# Fitting an antibody to a helical surface of aspartate kinase

A helical surface that mixes hydrophobic and charged side chains poses a double problem. A binder has to cover the nonpolar patches, yet any polar group it takes away from water needs a new partner. Our site is such a surface, on an aspartate kinase from Alphaproteobacteria, and our binder is an antibody Fv. Nothing here is measured by experiment: both structures and binding effects are computational predictions.

Target sequence: MMKQNKPVRERRAMLAGMKPAPCTGSYVFCSTTDQEVIVAARERALAVFHEQEGVSFVLAKDVAVELGFDASMPMSRIVLGVYSALDGVGLTAGVATALAELGIPCNMIAAYHHDNVFIPEEMKELALSVLEALQYASSSIDGAE

Starting design: VH: QVQLQESGPGLVKPSETLSLTCTVSGFTGDPSLDHWVRQAPGKGLEWLGVIFDGGDTHYNTPFTSRLTISVDTSKNQFSLKLSSVTAADTAVYYCARRDLYAMSHWGQGTLVTVSS VL: EIVLTQSPDFQSVTPKEKVTITCRASQSVRMLLHWYQQKPDQSPKLLIKHAITLESGIPSRFSGSGSGTDFTLTINSLEAEDAATYYCQQLYSNQPTFGQGTKLEIK

Folding the sequences together gives this model.
């Protein structure tokens, strides 16, 4: 049996191996109760979440505009490359705290394989620099290079 | 709340070893890195090296053969040893703590003079 | 080695004026560039982290801008206590470096 990638649970190891990867393009968080819009959006959405107020989506900006959503708050997406365990502790807290210290709003979507960090588009470079600094500061092994 | 204090001899003879200690007080739950920086009289700041939370070190390239940074966690101290000193090593030596972002806390600095 | 070149090396300034200091990196440091103030016989003091973020307790007359290779520190209404030497620093590489410094004196 081939050995698979093992999810990382330990906070320092998750931060040190975070591997933040910025994505091109912009995303919009939006929501609707309009059934025709829901049908049009659900197969094109990066994420779908059902709430009492309606169905919420994360859509590429151009798709959100096409479907008539407010796209005035575009977000950049940074994927965390670390393969983190669902029961791991501290990755989300470390990331969110570091961004918050610099006043960077963030929304995180923890998918099965990787976490996704969404931040205001105009703060993309600042956010990336913060995540890279957090990764570096958490790594005691790479200091020898 | 984090405070750093350098200590050690202010006069070192040429060819001997310069030895300094930085005492750190205060708690940090976040990853941090402890650095040594020096400043020759009338000159700019020169980074010497760093020690990570786990004890790994990294040195400025010209100093790799002469510099040792170490930590004594039981005393909340980290140390600098610079061997084979010359007059060119005369400087104010600072310890500094890098938090996640920048070198946010500095010791007051200690002048070390290399003289016969 | 990433070289940081500051400009000017020295400037004689008048209170209430706007002062601009530049720092140019020999290669991109993204936003991992920081600014320090050093008054005579004192330790350096962090002013700006990550190019643009004001450190807690620093007066709002100080601001930073830039990314990549070109960075600017601005003092929007100079005060007499701002007479000091200013250093930029990159923490992008595993060989941190400082700029050569910019000395501001009051006329």
């Amino acid at each position: 049996m081939m050995k698979q990638n093992k999810p990382v649970r330990e906070r320092r190891a998750m931060l040190a191996g975070m591997k933040p990867a910025p994505c091109t393009g912009s995303y919009v968080f939006c929501s609707t109760t309009d059934q025709e819009v829901i049908v049009a959006a659900r197969e094109r959405a990066l994420a779908v979440f059902h709430e009492q107020e309606g169905v919420s989506f994360v859509l590429a900006k151009d798709v959100a505009v096409e479907l008539g959503f407010d796209a005035s708050m575009p977000m950049s997406r940074i994927v965390l490359g670390v393969y983190s365990a669902l029961d791991g502790v501290g990755l989300t807290a470390g990331v969110a705290t570091a961004l918050a210290e610099l006043g960077i709003p963030c929304n995180m979507i923890a998918a099965y394989h990787h976490d996704n960090v969404f931040i205001p588009e105009e703060m993309k470079e600042l956010a990336l620099s913060v995540l890279e600094a957090l990764q570096y500061a958490s790594s005691s092994i790479d200091g020898a290079e | 709340q984090v405070q750093l204090q350098e200590s050690g001899p202010g006069l070192v003879k040429p060819s001997e070893t310069l030895s300094l200690t930085c005492t750190v007080s205060g708690f940090t739950g976040d990853p941090s890195l402890d650095h040594w920086v020096r400043q020759a009289p009338g000159k700019g700041l020169e980074w010497l090296g760093v020690i990570f939370d786990g004890g790994d070190t990294h040195y400025n390239t010209p100093f790799t053969s002469r510099l040792t940074i170490s930590v004594d966690t039981s005393k909340n101290q980290f140390s600098l040893k610079l061997s084979s000193v010359t007059a060119a090593d005369t400087a104010v030596y600072y310890c500094a703590r890098r938090d996640l972002y920048a070198m946010s806390h500095w010791g007051q600095g200690t002048l070390v003079t290399v003289s016969s | 080695e990433i070289v940081l070149t500051q400009s000017p090396d020295f400037q004689s300034v008048t209170p209430k004026e706007k002062v601009t200091i530049t720092c140019r990196a020999s290669q991109s440091v993204r936003m991992l560039l920081h600014w320090y103030q050093q008054k005579p016989d004192q330790s350096p003091k962090l002013l700006i982290k990550h190019a643009i973020t004001l450190e807690s307790g620093i007066p709002s007359r100080f601001s930073g801008s830039g990314s990549g290779t070109d960075f600017t520190l601005t003092i929007n209404s100079l005060e007499a206590e701002d007479a000091a030497t200013y250093y930029c620093q990159q923490l992008y590489s595993n060989q941190p470096t400082f700029g050569q410094g910019t000395k501001l004196e009051i006329k």

Numbering is sequential along each chain and follows no antibody scheme. Binder residues are always labelled heavy or light, and unlabelled residues belong to the target.

In the starting design, the light chain lies against target L102 and the helical stretch from E125 to A133. The heavy chain covers the continuation around Y136 and A137 and the loop beyond it, and also reaches A98, E101, L102 and R12. Each trial edits the best design so far and is compared with it.

## 1. Heavy F52H + D53Q + G54S

Put simply, heavy F52H + D53Q + G54S is predicted to make the binder hold the target far less tightly. In the starting CDR-H2, heavy F52 rests against Y136 and S139, heavy D53 lies against R12, and heavy G54 just grazes that arginine.

The variant cannot be placed reliably on the target, so its contacts are unknown. A more polar ring, the loss of a negative charge beside R12 and the loss of glycine's flexibility are all possible costs. The starting design stays.

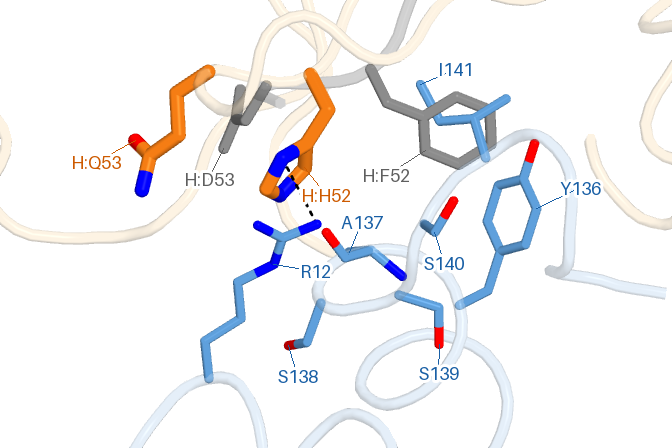
Heavy F52H + D53Q, with old side chains gray and new ones orange, beside target R12 and Y136 to I141 in blue. Here and below, any dashes link polar atoms that lie close in one sampled model; a bond that most other predictions lack is treated as absent in the text.

## 2. Light T53I

Compared with the best design so far, light T53I produces tighter predicted binding. The threonine in CDR-L2 contacts L102, whereas isoleucine reaches both L102 and L126, although light H50 gives up its own contact with L102.

Isoleucine keeps threonine's branched shape but replaces the hydroxyl with hydrocarbon, which probably suits a patch made of leucines. The edit is carried forward.

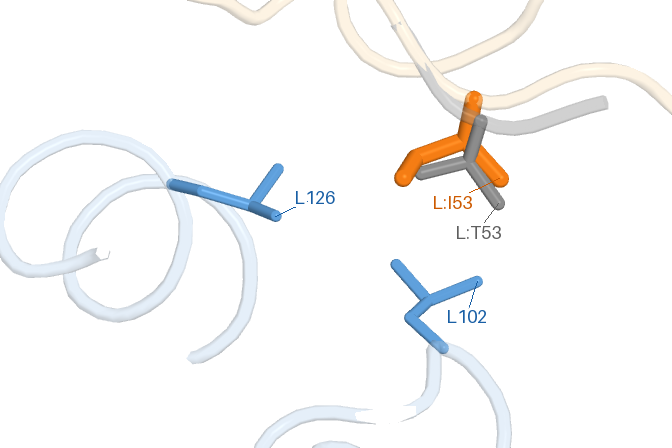
Light T53I beside target L102 and L126.

## 3. Heavy P31L + light L32S

According to the prediction, the heavy P31L + light L32S variant binds better than the best design so far. In CDR-H1, proline only brushes R12 and A137, while leucine settles against A137 and S138. In CDR-L1, light position 32 trades packing against S129 and A133 for a hydrogen bond from its backbone to S129. Light I53 also eases away from L102.

The gain may come from covering the end of the helix, from the new hydrogen bond, or from both. The two edits are carried forward together.

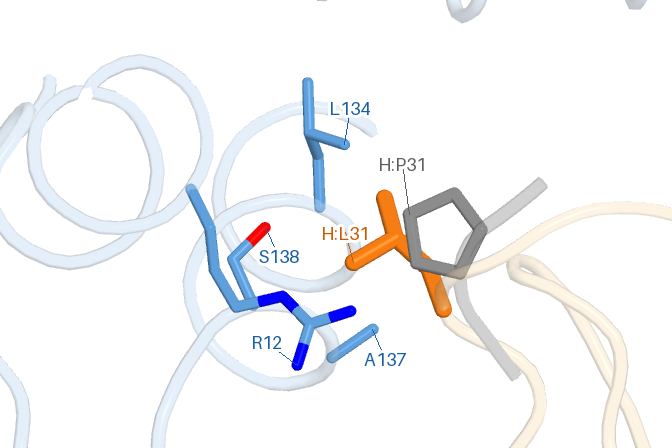
Heavy P31L with target R12, L134, A137 and S138.

## 4. Heavy V50M

It seems from the modelling that the heavy V50M variant binds less strongly than the best design so far. Valine at this CDR-H2 position hardly reaches Y136. Methionine presses against the ring, and light N94 gains contact with it too.

These added contacts do not explain the loss. Perhaps the longer chain crowds its neighbours or is costly to hold still, a reminder that more contact need not mean a better fit. Valine stays.

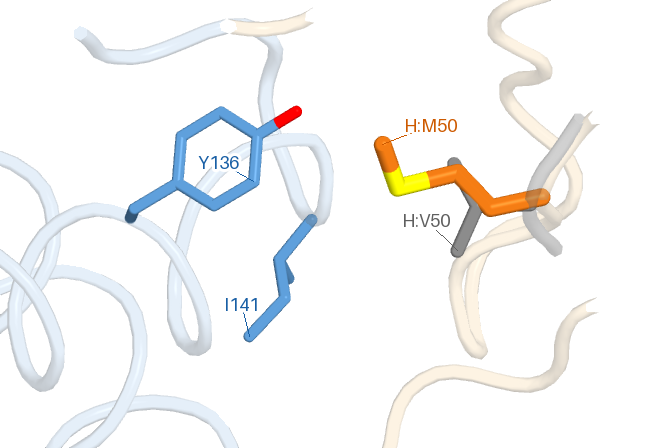
Heavy V50M near target Y136 and I141.

## 5. Light I53W

With light I53W, the binder is expected to bind less tightly. Isoleucine by now only skims L102 and L126, while tryptophan lies against L102 and G103. Light H50 regains L102, and heavy D56 both contacts I141 and hydrogen-bonds to its backbone.

Again the contacts offer no clear cause. The broad, rigid ring may fit the leucine pair less comfortably than a compact aliphatic group does. Isoleucine stays.

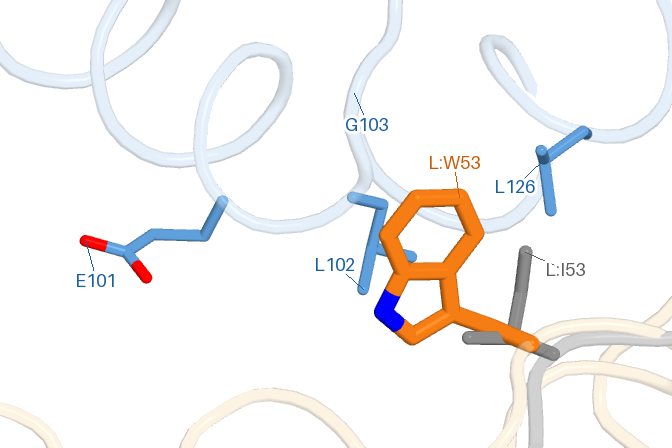
Light I53W with target E101, L102, G103 and L126.

## 6. Heavy Y101F + light I52T + light Y92G

Computed binding strength for heavy Y101F + light I52T + light Y92G seems far lower than for the best design so far. Heavy Y101, in CDR-H3, hydrogen-bonds to target E101 and the backbone of A98 while leaning on L102. Phenylalanine makes neither bond and instead contacts L102, L126, S129, V130 and A133.

Light positions 52 and 92 lose their faint contacts with L126 and E132, respectively. The whole binder shifts, and packing is lost between heavy F52 and S140, and between light R30 and both L128 and E132. The tyrosine hydroxyl may help hold the binder in register, but the light edits could also be responsible. None is kept.

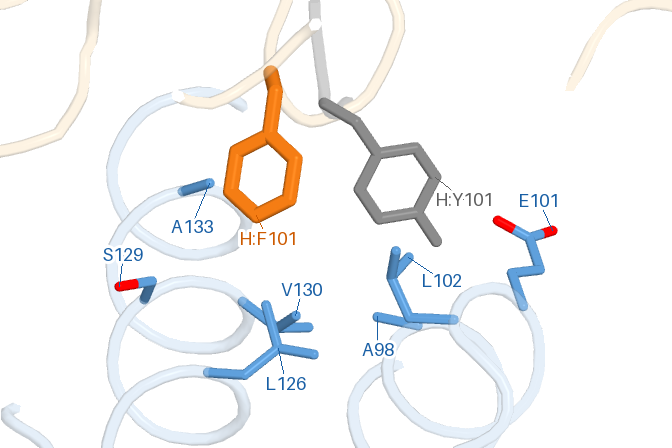
Heavy Y101F among target A98, E101, L102, L126, S129, V130 and A133.

## 7. Heavy H58W + Y101E

In short, heavy H58W + Y101E makes the modelled binder stick less tightly. In CDR-H2, tryptophan reaches I141, where histidine has no lasting target contact. Glutamate keeps the tyrosine's contact with L102 but loses its hydrogen bonds. Heavy F52 also leaves S140, and light S32 loses its bond to S129.

A carboxylate cannot donate a hydrogen bond to a backbone carbonyl, and it may repel target E101. That is a plausible cost, though the tryptophan's effect cannot be separated from it. Neither edit is kept.

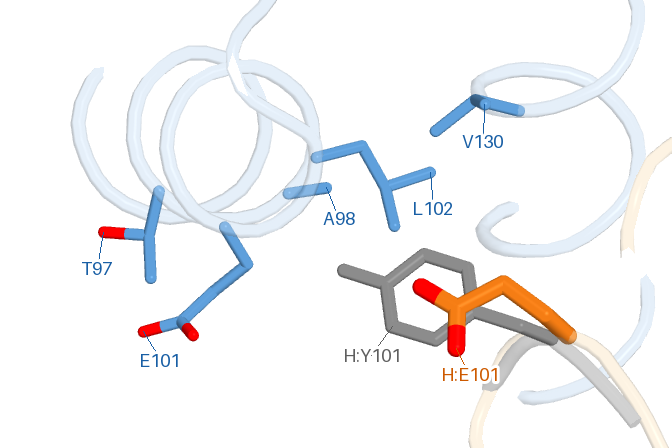
Heavy Y101E with target T97, A98, E101, L102 and V130.

## 8. Heavy G54Y + D56S + H58L

Set against the best design so far, heavy G54Y + D56S + H58L gives looser predicted binding. Heavy G54 and H58 have no stable target contacts; the new tyrosine meets R12 and S140, and the leucine grazes Y136. Serine only brushes S140 and D142, where aspartate sits against S140.

Meanwhile, heavy L31 loses A137 and heavy L100 loses A133. The remodelled CDR-H2 may gain contact at the rim at the expense of packing on the helix. These edits are dropped.

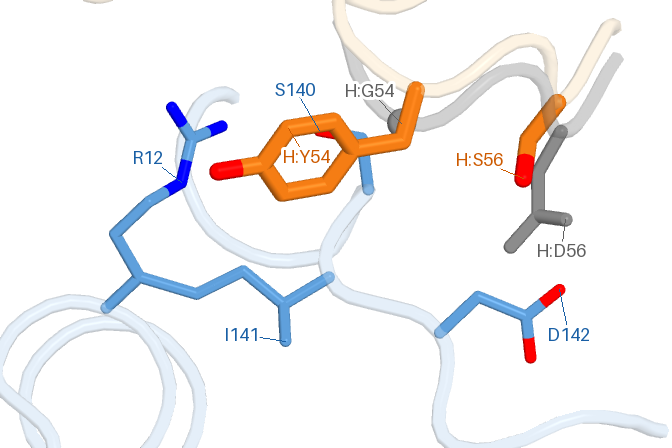
Heavy G54Y + D56S near target R12, S140, I141 and D142.

## 9. Light Y92F

The prediction has the light Y92F variant binding about as well as the best design so far. Either ring at this CDR-L3 position makes only glancing contact with E132, so the hydroxyl appears to contribute little. Unlike that of heavy Y101, it has no hydrogen bond to the target to lose. Tyrosine stays.

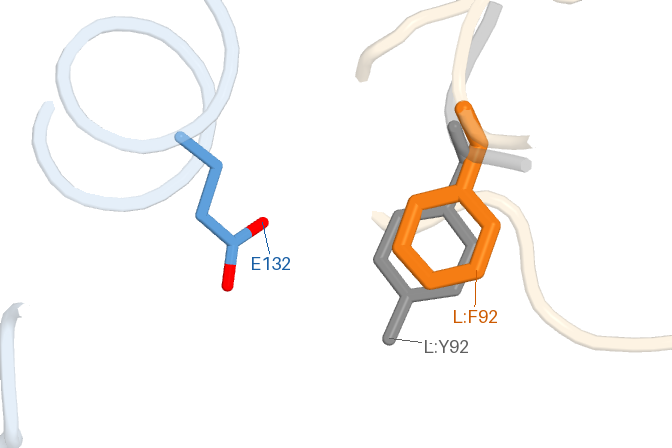
Light Y92F beside target E132.

## 10. Heavy V50Y

The heavy V50Y variant appears, as modelled, to bind far less strongly than the best design so far. Like valine, tyrosine scarcely meets Y136. Around it, however, heavy L33 and heavy F52 both lose their packing against Y136, and heavy L31 loses A137.

Taken with the methionine result, this suggests limited room at heavy position 50, where a bulky ring probably displaces the neighbours that do the packing. Valine stays.

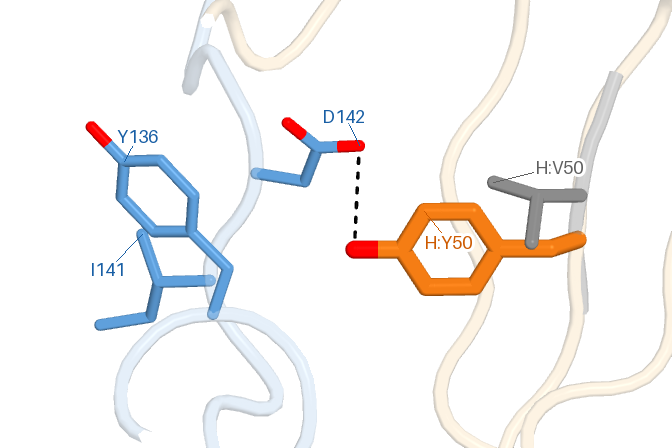
Heavy V50Y with target Y136, I141 and D142.

## 11. Light I53E + N94I

With light I53E + N94I, binding is expected to be much weaker. Both positions move from marginal to closer contact, glutamate with L102 and L126, and isoleucine in CDR-L3 with Y136.

Contact alone does not account for this. Glutamate may shed water against the leucines without finding a compensating partner, and isoleucine may crowd the surroundings of Y136. The trial cannot distinguish these costs, and neither edit is kept.

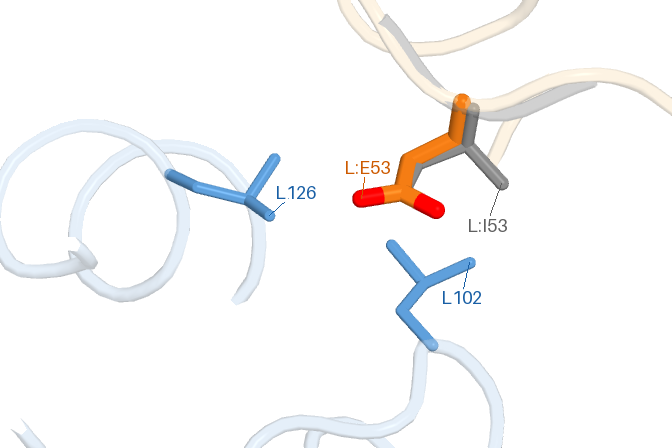
Light I53E beside target L102 and L126.

## 12. Heavy R98Y + light M31K

Predicted binding strength for heavy R98Y + light M31K is far below that of the best design so far. Arginine in CDR-H3 lies against Y136, whereas tyrosine merely skims A133 and A137. Heavy L100 also loses A98. In CDR-L1, lysine keeps methionine's contacts with E125 and L126 but forms no salt bridge.

Losing the arginine against an aromatic ring could be costly, as could placing a charge beside L126. Both edits are dropped.

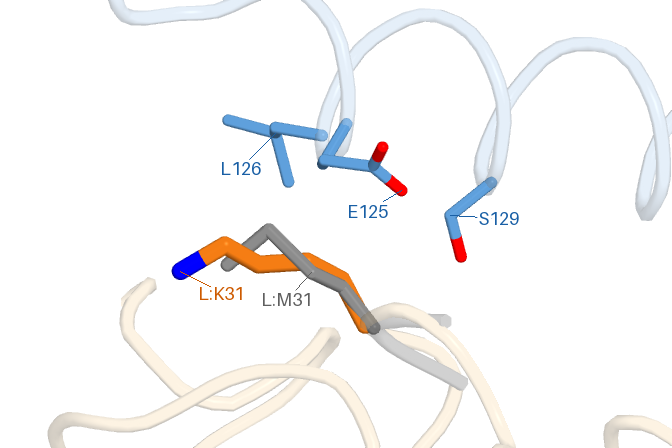
Light M31K with target E125, L126 and S129.

## 13. Heavy F52V + light R30K

Put simply, heavy F52V + light R30K is predicted to loosen the binder's grip greatly. Phenylalanine covers Y136 and S140, while valine only grazes I141. Lysine preserves the arginine's salt bridge to E132 but not its packing against L128 and E132. Light S67 gains a hydrogen bond to E125, and light S32 loses its bond to S129.

Each edit preserves a broad property, hydrophobicity or charge, but removes a flat group whose shape may matter. Neither is kept.

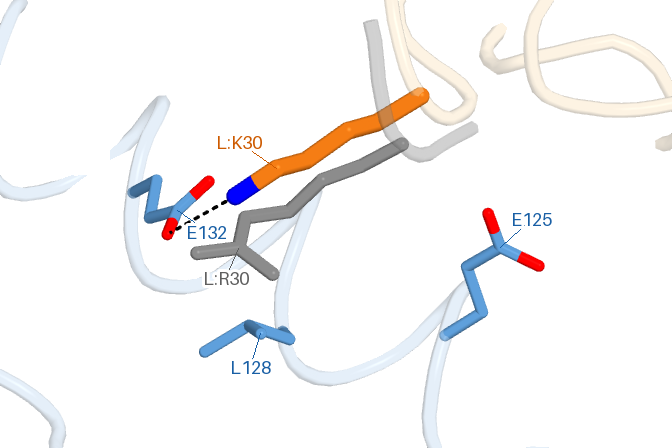
Light R30K near target E125, L128 and E132.

## 14. Heavy L31W + D56S + L100I

Relative to the best design so far, heavy L31W + D56S + L100I produces tighter computed binding. Tryptophan keeps leucine's contacts with A137 and S138 and extends to R12, L15 and L134. Serine retains only a faint contact with S140. In CDR-H3, isoleucine holds A133 and L134 but releases A98, and framework residue heavy T73 now meets M1.

The indole bridging two helical segments is a plausible source of the gain, although no variant isolates it. Heavy D56S also occurs in trial 8, with the opposite outcome, so its own effect is unclear. All three edits are carried forward.

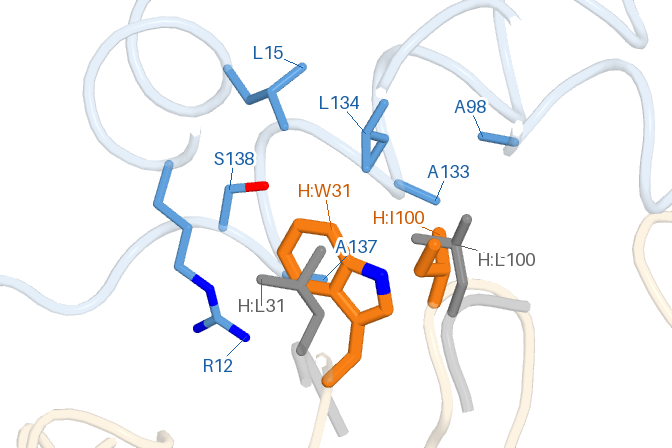
Heavy L31W + L100I with target R12, L15, A98, A133, L134, A137 and S138.

## What this target wants from a binder

The best design overall is that of trial 14, which differs from the start by heavy P31W + D56S + L100I and light L32S + T53I. It is predicted to bind far better than the start, and its interface is modelled with confidence.

Final design: VH: QVQLQESGPGLVKPSETLSLTCTVSGFTGDWSLDHWVRQAPGKGLEWLGVIFDGGSTHYNTPFTSRLTISVDTSKNQFSLKLSSVTAADTAVYYCARRDIYAMSHWGQGTLVTVSS VL: EIVLTQSPDFQSVTPKEKVTITCRASQSVRMSLHWYQQKPDQSPKLLIKHAIILESGIPSRFSGSGSGTDFTLTINSLEAEDAATYYCQQLYSNQPTFGQGTKLEIK

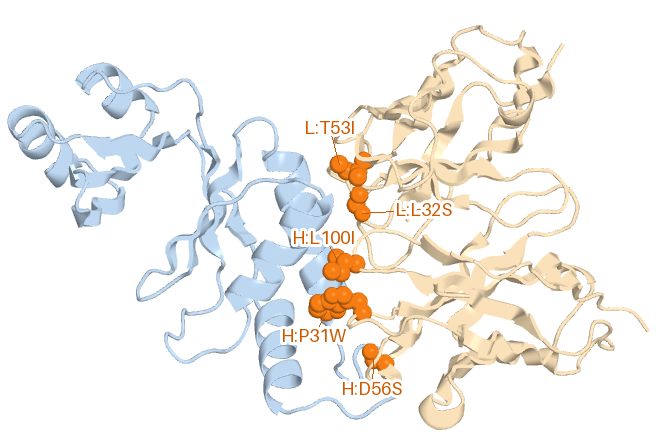
The final complex, with the target pale blue, the binder pale orange and side chains that differ from the start as orange spheres.

The predictions favor nonpolar cover along the target helix from L126 to S138. In the best combination, a large aromatic at heavy 31 reaches across to R12 and L15, an aliphatic residue at heavy 100 covers A133 and L134, and a compact hydrophobe at light 53 meets L126. Heavy L33, F52 and R98 surround target Y136, with a small valine at heavy 50 nearby.

They also favor designs that keep polar groups paired. Heavy Y101 hydrogen-bonds to target A98 and E101, while light H50 and the backbone of light S32 bond to S129. Light R30 forms a salt bridge with E132, as heavy D30 and D53 do with R11 and R12.

The predictions disfavor extra bulk at heavy 50 and tryptophan at light 53. Less directly, because those edits come in groups, they argue against charge beside the leucine patch, against removing the hydroxyl of heavy Y101, and against replacing heavy F52, heavy R98 or light R30. An added contact is best judged by its chemistry and by what its neighbours lose to make room for it.